The target is the RNase III domain of ribonuclease 3 from Clostridium kluyveri, a member of an enzyme family that cuts double-stranded RNA.

Target sequence: FEEVEKTLNISFNDKELIDTALTHSSYANGKKGVKFNERMEFLGDSVLQLCISEYLFLIYKSKSEGELTKKRSLIVCENSLYEVAKKWNIGKYIKMSKGEEITGGRERTSILANCVEAIIAAIYIDSG

The starting design is a 63-residue minibinder: MEEELRRAFLNLLRRMRASEPGSPIGRRMRNPKIRERAFRAFKRELRRTGNPLLALVEAINVR

Computed backbone of the complex, before any changes:
């Protein structure tokens, strides 16, 4: 985890959070007690939606709800999250099954984007 | 307009709990020099991409 934290430039208090955020369900399947990132992804999406909604509301005072919703959908989207994952260089740290890796899972846009959301949730949970 | 953007940036940090004293990011962001560099990185990336999520990530990663 120290190597991952250096790459992210983020120091987690609870290392289990970042470990879980980087664990794909394929790795945890059939392994007792191994957590995976899907619940953290769920939370992280909500955190991002709130953060970006507030940002747009404060910055674009004259835009309609429809315009703000459209802007938010272009910002909080799989492509943006994939760009974050590439900037964070996290693909090599994701735990996944050998089968998932062989089929290109480490470069899969959806898997990478989901891990970003899970990491956002890890930051959110890991407050002091 | 810069003050408004700075306020929005600080709100982003607060909402994701990135400004909390014990948070993974907040310990670094308590340093005003780091926070100012983060804001400059935020502005630069926001200008380049128009995407505040990408801009926020650049700010978080600043050294």
């Amino acid at each position: 985890f120290e190597e991952v934290e250096k790459t992210l430039n983020i120091s987690f208090n609870d290392k289990e959070l970042i470990d879980t955020a980087l664990t794909h369900s394929s790795y945890a399947n059939g392994k007792k007690g191994v957590k995976f990132n899907e619940r953290m992804e769920f939370l992280g999406d909500s955190v991002l939606q709130l953060c970006i909604s507030e940002y747009l509301f404060l910055i674009y005072k004259s835009k309609s709800e429809g315009e703000l919703t459209k802007k938010r959908s272009l910002i909080v989207c799989e492509n943006s999250l994939y760009e974050v994952a590439k900037k964070w260089n996290i693909g090599k740290y994701i735990k996944m099954s050998k089968g998932e890796e062989i089929t290109g899972g480490r470069e899969r846009t959806s898997i990478l984007a989901n891990c970003v959301e899970a990491i956002i949730a890890a930051i959110y949970i890991d407050s002091g | 307009m810069e003050e408004e953007l700075r306020r929005a940036f600080l709100n982003l940090l607060r909402r994701m709990r990135a400004s909390e004293p014990g948070s993974p990011i907040g310990r670094r962001m308590r340093n005003p020099k780091i926070r100012e560099r983060a804001f400059r990185a935020f502005k630069r990336e926001l200008r380049r991409t128009g995407n505040p999520l990408l801009a926020l990530v650049e700010a978080i990663n600043v050294r």

The site is mostly helical. It includes the target's nonpolar and aromatic Leu48, Tyr55, Ile75, Trp88 and Ile123, its charged Glu54 and Lys87, and a loop from Asn9 to Asn13. All structures and binding effects here come from a prediction model, so they are presumably reasonable guesses, but none is measured.

## Trial 1: Position 17

Changing arginine 17 to methionine leaves predicted affinity about the same. In a binder loop, the arginine hydrogen-bonds to the backbone of the target's Tyr124 and lies against that residue and Ser127. Methionine instead meets the target's Trp88, while the binder's Met16 gains contact with the target's Leu48 and Cys51. New nonpolar packing may offset the lost bond. Arginine stays.

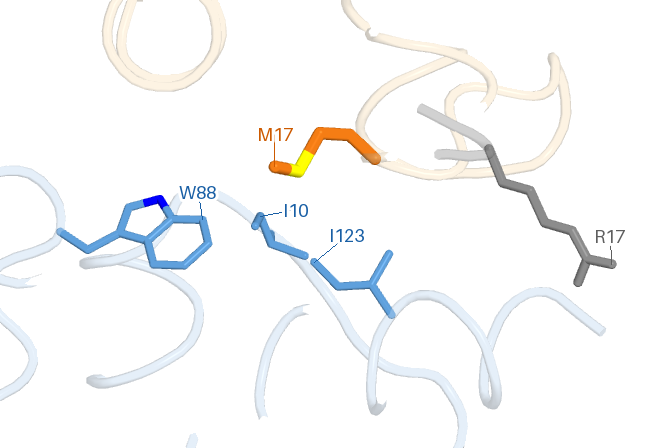
Arginine 17 to methionine near the target's Ile10, Trp88 and Ile123, with the old binder laid onto the new pose, the old side chain gray, the new one orange and target residues blue. Each close-up shows one of several predicted models, with close polar atoms joined by dashes; some don't hold up in repeat predictions, and the text doesn't count them.

## Trial 2: Position 12

Leucine 12 to methionine is predicted to strengthen binding. On the binder's first helix, leucine touches the target's Cys51 and Tyr55, whereas methionine keeps only Tyr55. Elsewhere, the binder's Arg15, Ser23 and Pro24 pick up the target's Leu50, Ser127 and Ile123, respectively. The flexible side chain may let its neighbors settle, though its own contacts don't explain the gain. This becomes the running best.

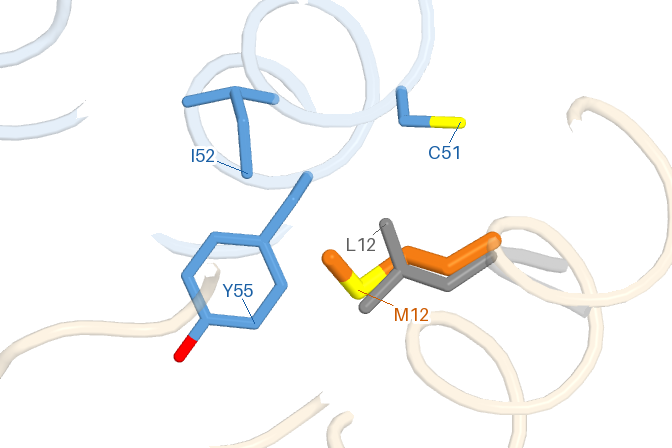
Leucine 12 to methionine beside the target's Cys51, Ile52 and Tyr55.

## Trial 3: Position 33

With lysine 33 changed to glutamate, the design is about as likely to bind, by the model. Neither side chain makes steady contact with the target from this spot on the binder's third helix, which probably explains why reversing the charge matters so little. The edit is dropped.

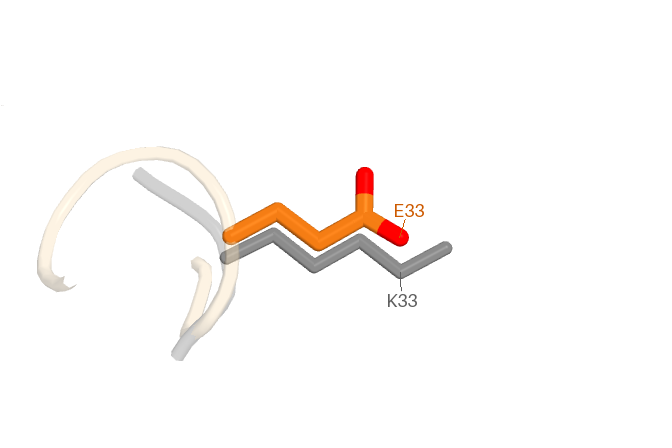
Lysine 33 to glutamate, with no target residue close enough to draw.

## Trial 4: Position 23

Predicted affinity is higher after changing serine 23 to glycine. This binder loop residue gives up a hydrogen bond to the target's Ser127, but the binder's Glu20 now rests against Ser127, and its Arg17 reaches the target's Gly128. Glycine allows backbone angles that other residues resist, so it may help the whole loop fit. The edit joins the running best.

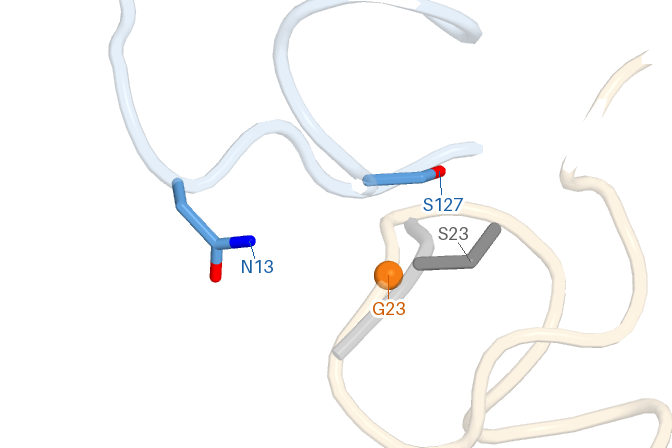
Serine 23 to glycine near the target's Asn13 and Ser127.

## Trial 5: Position 53

Leucine 53 to valine is predicted to weaken binding. From the binder's fourth helix, leucine reaches the target's Leu48 and Ile75. Valine keeps Ile75 but trades Leu48 for Ile52. Being shorter and branched close to the backbone, it probably fills this hydrophobic patch less well. Leucine stays.

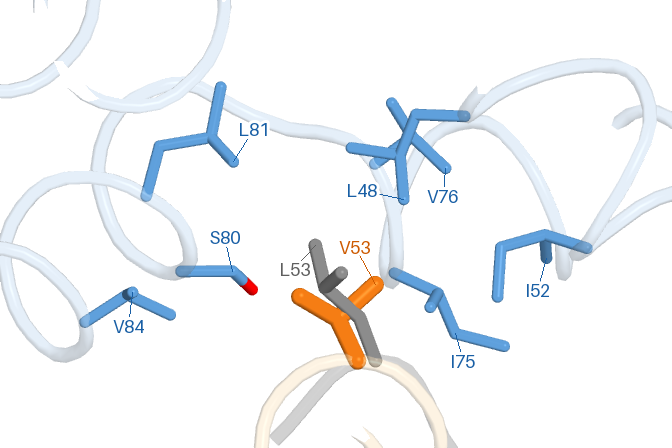
Leucine 53 to valine among the target's Leu48, Ile52, Ile75, Val76, Ser80, Leu81 and Val84.

## Trial 6: Position 17

Changing arginine 17 to serine makes the design less likely to bind, by the model. Arginine now lies along the target's Tyr124, Ser127 and Gly128, with hydrogen bonds to Tyr124 and Ser127. Serine only grazes Tyr124, and new contacts elsewhere apparently cannot compensate. Since methionine was tolerated earlier, length may matter more here than charge. The edit is discarded.

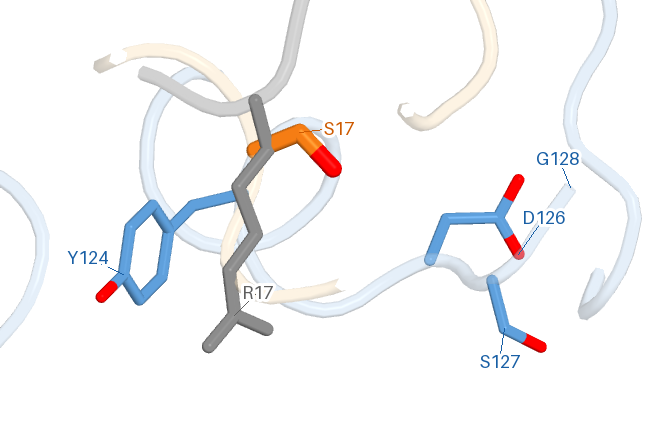
Arginine 17 to serine beside the target's Tyr124, Asp126, Ser127 and Gly128.

## Trial 7: Position 52

Proline 52 to serine has little effect on predicted binding. At the start of the binder's fourth helix, proline nestles against the target's Ile52, Tyr55 and Ile75. Serine keeps only Tyr55, so the other contacts appear dispensable when the replacement is small. The running best keeps proline.

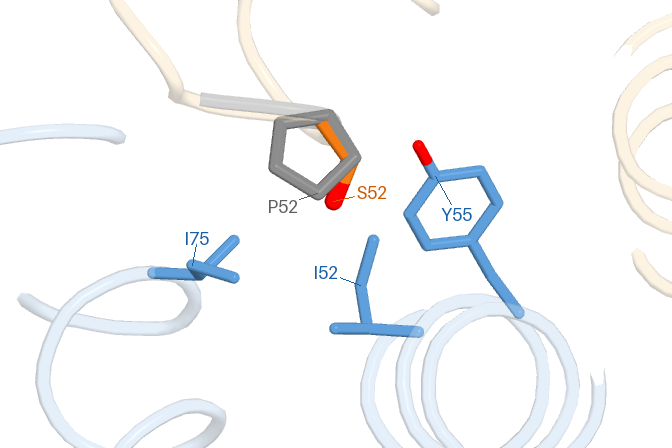
Proline 52 to serine against the target's Ile52, Tyr55 and Ile75.

## Trial 8: Position 52

Predicted affinity is much lower with proline 52 changed to tyrosine. The new ring touches the target's Tyr55 and Ile75 and even hydrogen-bonds to its Tyr60. However, contact with the target's Ile52 disappears, and the binder's Leu53 shifts from the target's Leu48 to Leu81. The bulk may be pushing the helix out of place. Proline is retained.

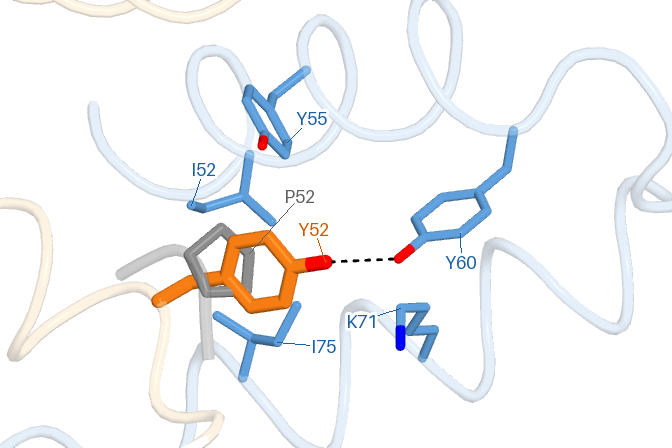
Proline 52 to tyrosine among the target's Ile52, Tyr55, Tyr60, Lys71 and Ile75.

## Trial 9: Position 28

Arginine 28 to histidine lowers predicted affinity. From the binder's second helix, arginine lies against the target's Asn9 and hydrogen-bonds to its backbone. The shorter histidine hardly reaches Asn9, and the binder's Asn61 also loses its bond to the backbone of the target's Leu8. This edge of the interface probably loosens, and the edit is set aside.

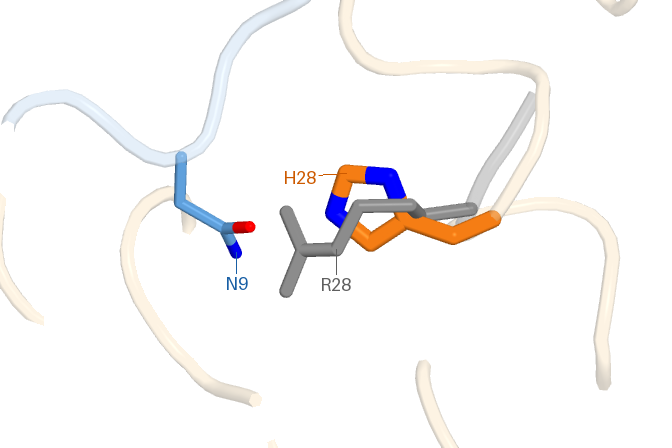
Arginine 28 to histidine next to the target's Asn9.

## Trial 10: Position 52

By the model, changing proline 52 to phenylalanine makes binding far less likely. Phenylalanine keeps proline's partners, the target's Ile52, Tyr55 and Ile75, but its neighbors suffer. The binder's Asn51 loses its hydrogen bond to the target's Ser80, and its Leu53 again leaves the target's Leu48. With serine tolerated and both aromatic rings costly, size is the likely problem. Proline remains.

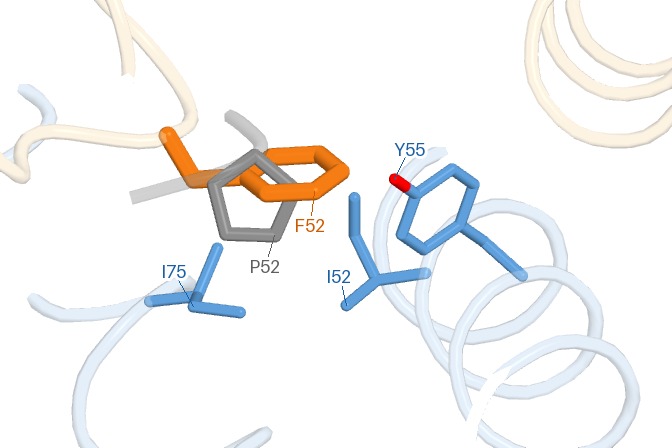
Proline 52 to phenylalanine against the target's Ile52, Tyr55 and Ile75.

## Trial 11: Position 61

Asparagine 61 to threonine is predicted to strengthen binding. At the end of the binder's fourth helix, asparagine hydrogen-bonds to the target's Trp88 and Leu8 backbone. Threonine packs against both residues instead, and its methyl group may suit their nonpolar surfaces. The binder's Met12 and Met16 also gain contact with the target's Cys51, and Met16 with Ile123, although the binder's Arg28 lets go of the target's Asn9. The edit is carried forward.

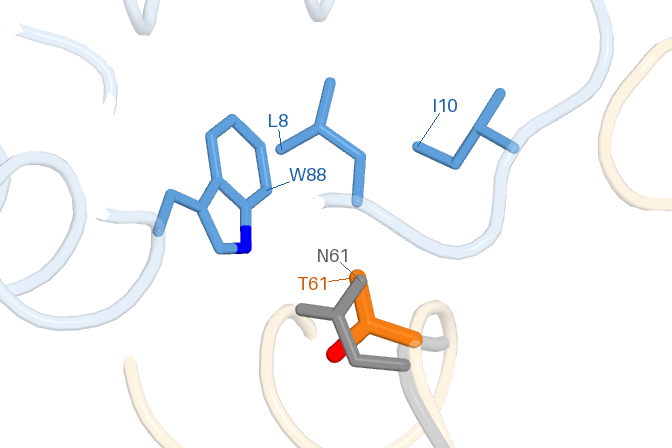
Asparagine 61 to threonine near the target's Leu8, Ile10 and Trp88.

## Trial 12: Position 15

Changing arginine 15 to lysine leaves predicted binding essentially level. From the binder's first helix, either side chain lies against the target's Leu50 and Glu54 and forms a salt bridge with Glu54. A long, positively charged residue seems sufficient. Arginine stays.

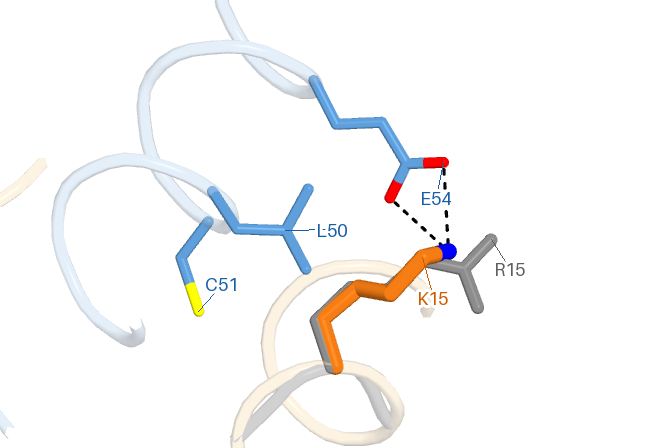
Arginine 15 to lysine by the target's Leu50, Cys51 and Glu54.

## Trial 13: Position 51

With asparagine 51 changed to serine, predicted affinity holds steady. In the loop before the binder's fourth helix, asparagine hydrogen-bonds to the target's Ser80, while serine merely brushes the target's Ile75. That bond may add little, as often happens where water can take its place. The edit is not kept.

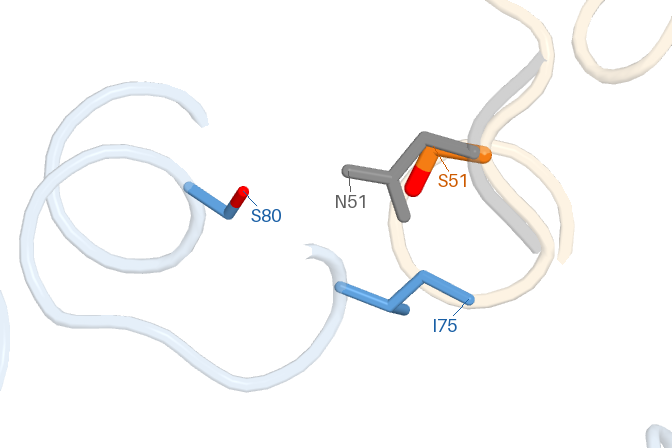
Asparagine 51 to serine near the target's Ile75 and Ser80.

## Trial 14: Position 12

Changing methionine 12 back to leucine makes no clear difference to predicted affinity. Both now touch the target's Cys51 and Tyr55, although a few neighboring contacts lapse with leucine. Methionine's earlier advantage may therefore depend on the surrounding sequence, which has since changed. The running best keeps methionine.

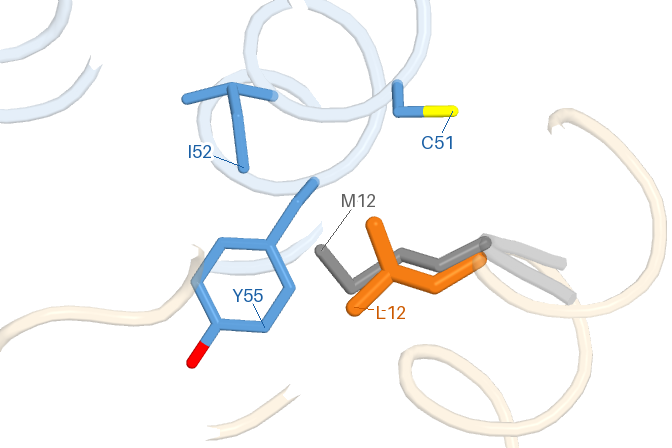
Methionine 12 to leucine beside the target's Cys51, Ile52 and Tyr55.

## Trial 15: Position 58

Glutamate 58 to aspartate is predicted to leave binding about as strong. On the binder's fourth helix, either acid forms a salt bridge with the target's Lys87, whose flexible side chain can presumably accommodate the shorter partner. Glutamate stays.

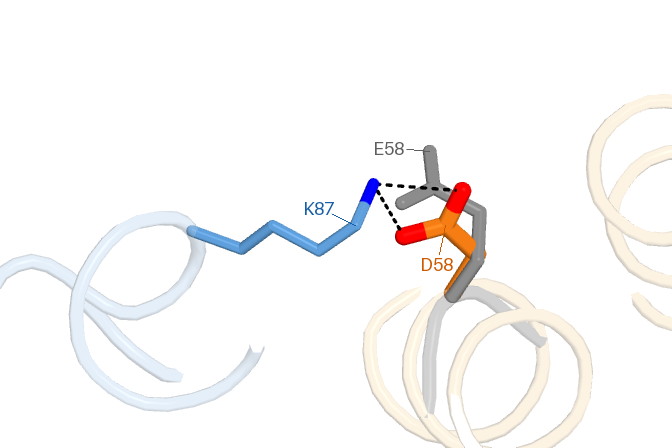
Glutamate 58 to aspartate opposite the target's Lys87.

## Trial 16: Position 58

After changing glutamate 58 to glutamine, the model finds binding about equally likely. Neutral glutamine loses the salt bridge and scarcely meets the target's Lys87. The charge pair thus seems to contribute little, perhaps because water screens it. The running best is unchanged.

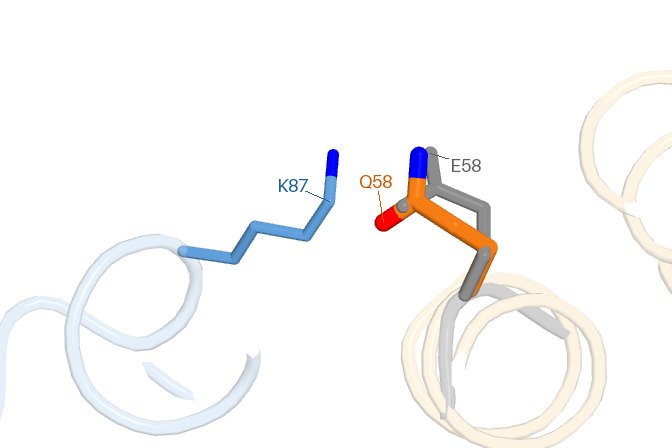
Glutamate 58 to glutamine opposite the target's Lys87.

## Trial 17: Position 54

Leucine 54 to methionine barely moves predicted affinity. On the binder's fourth helix, leucine only skims the target's Ser80, Glu83 and Val84. Methionine settles against Glu83, but a charged residue probably offers a nonpolar side chain little reward. The edit is left out.

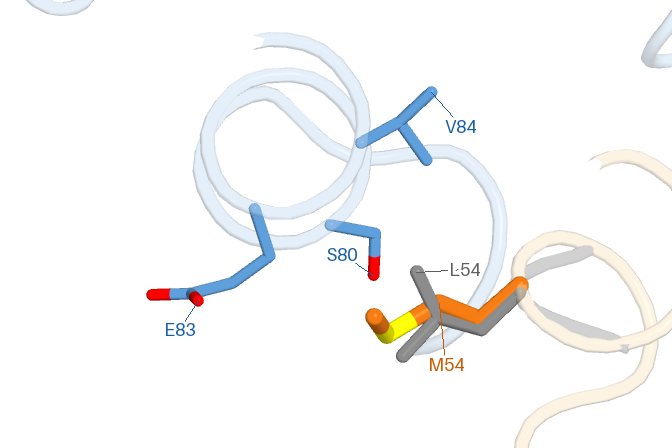
Leucine 54 to methionine near the target's Ser80, Glu83 and Val84.

## Trial 18: Position 16

Methionine 16 to tyrosine is predicted to weaken binding sharply. From the binder's first helix, methionine fits against the target's Cys51 and Ile123. Tyrosine keeps Ile123, reaches the target's Val47 and Ile120, and hydrogen-bonds to the Ile120 backbone, but loses Cys51. The binder's Asn11 and Arg15 also lose contact with the target's Glu54 and Leu50, respectively, suggesting that the rigid ring displaces the helix. Methionine stays.

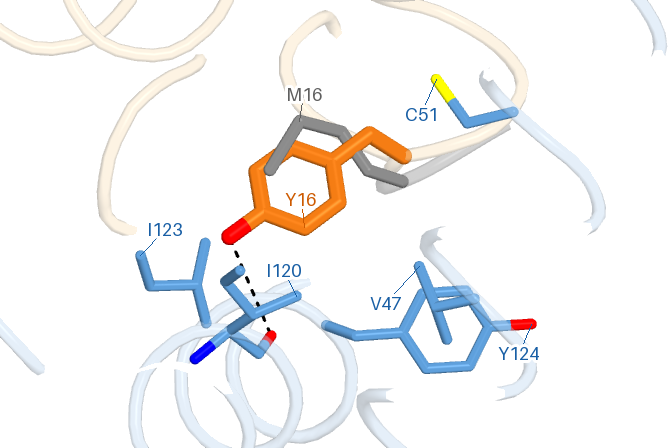
Methionine 16 to tyrosine among the target's Val47, Cys51, Ile120, Ile123 and Tyr124.

## What the target wants

The best design overall comes from trial 11 and combines leucine 12 to methionine, serine 23 to glycine and asparagine 61 to threonine. Its modelled interface is confident, and it is predicted to be far more likely to bind than the starting design.

Final sequence: MEEELRRAFLNMLRRMRASEPGGPIGRRMRNPKIRERAFRAFKRELRRTGNPLLALVEAITVR

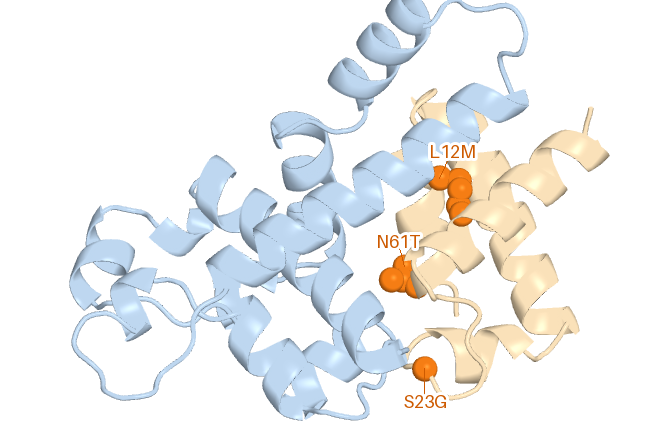
The final complex, with the target pale blue, the binder pale orange and side chains that differ from the start as orange spheres.

The predictions favor a closely fitted, largely nonpolar interface. On the binder's first helix, that means methionine or leucine at 12 against the target's Cys51 and Tyr55, and methionine at 16 against Cys51 and Ile123. On its fourth helix, they favor a small residue at 52 by the target's Tyr55, leucine at 53 reaching Leu48, and threonine at 61 against Leu8 and Trp88.

In the binder's loop, the model prefers glycine at 23 and a long side chain at 17, where arginine bonds to the target's Tyr124. Arginine also beat histidine at binder position 28, though that was before its contact with the target's Asn9 lapsed. Either arginine or lysine serves at binder position 15, opposite the target's Glu54, while positions 33, 51, 54 and 58 tolerate the changes tried.

The predictions argue against shortening the binder's side chains at 17 and 53, and most strongly against aromatic rings at 16 and 52, even where those rings add a hydrogen bond.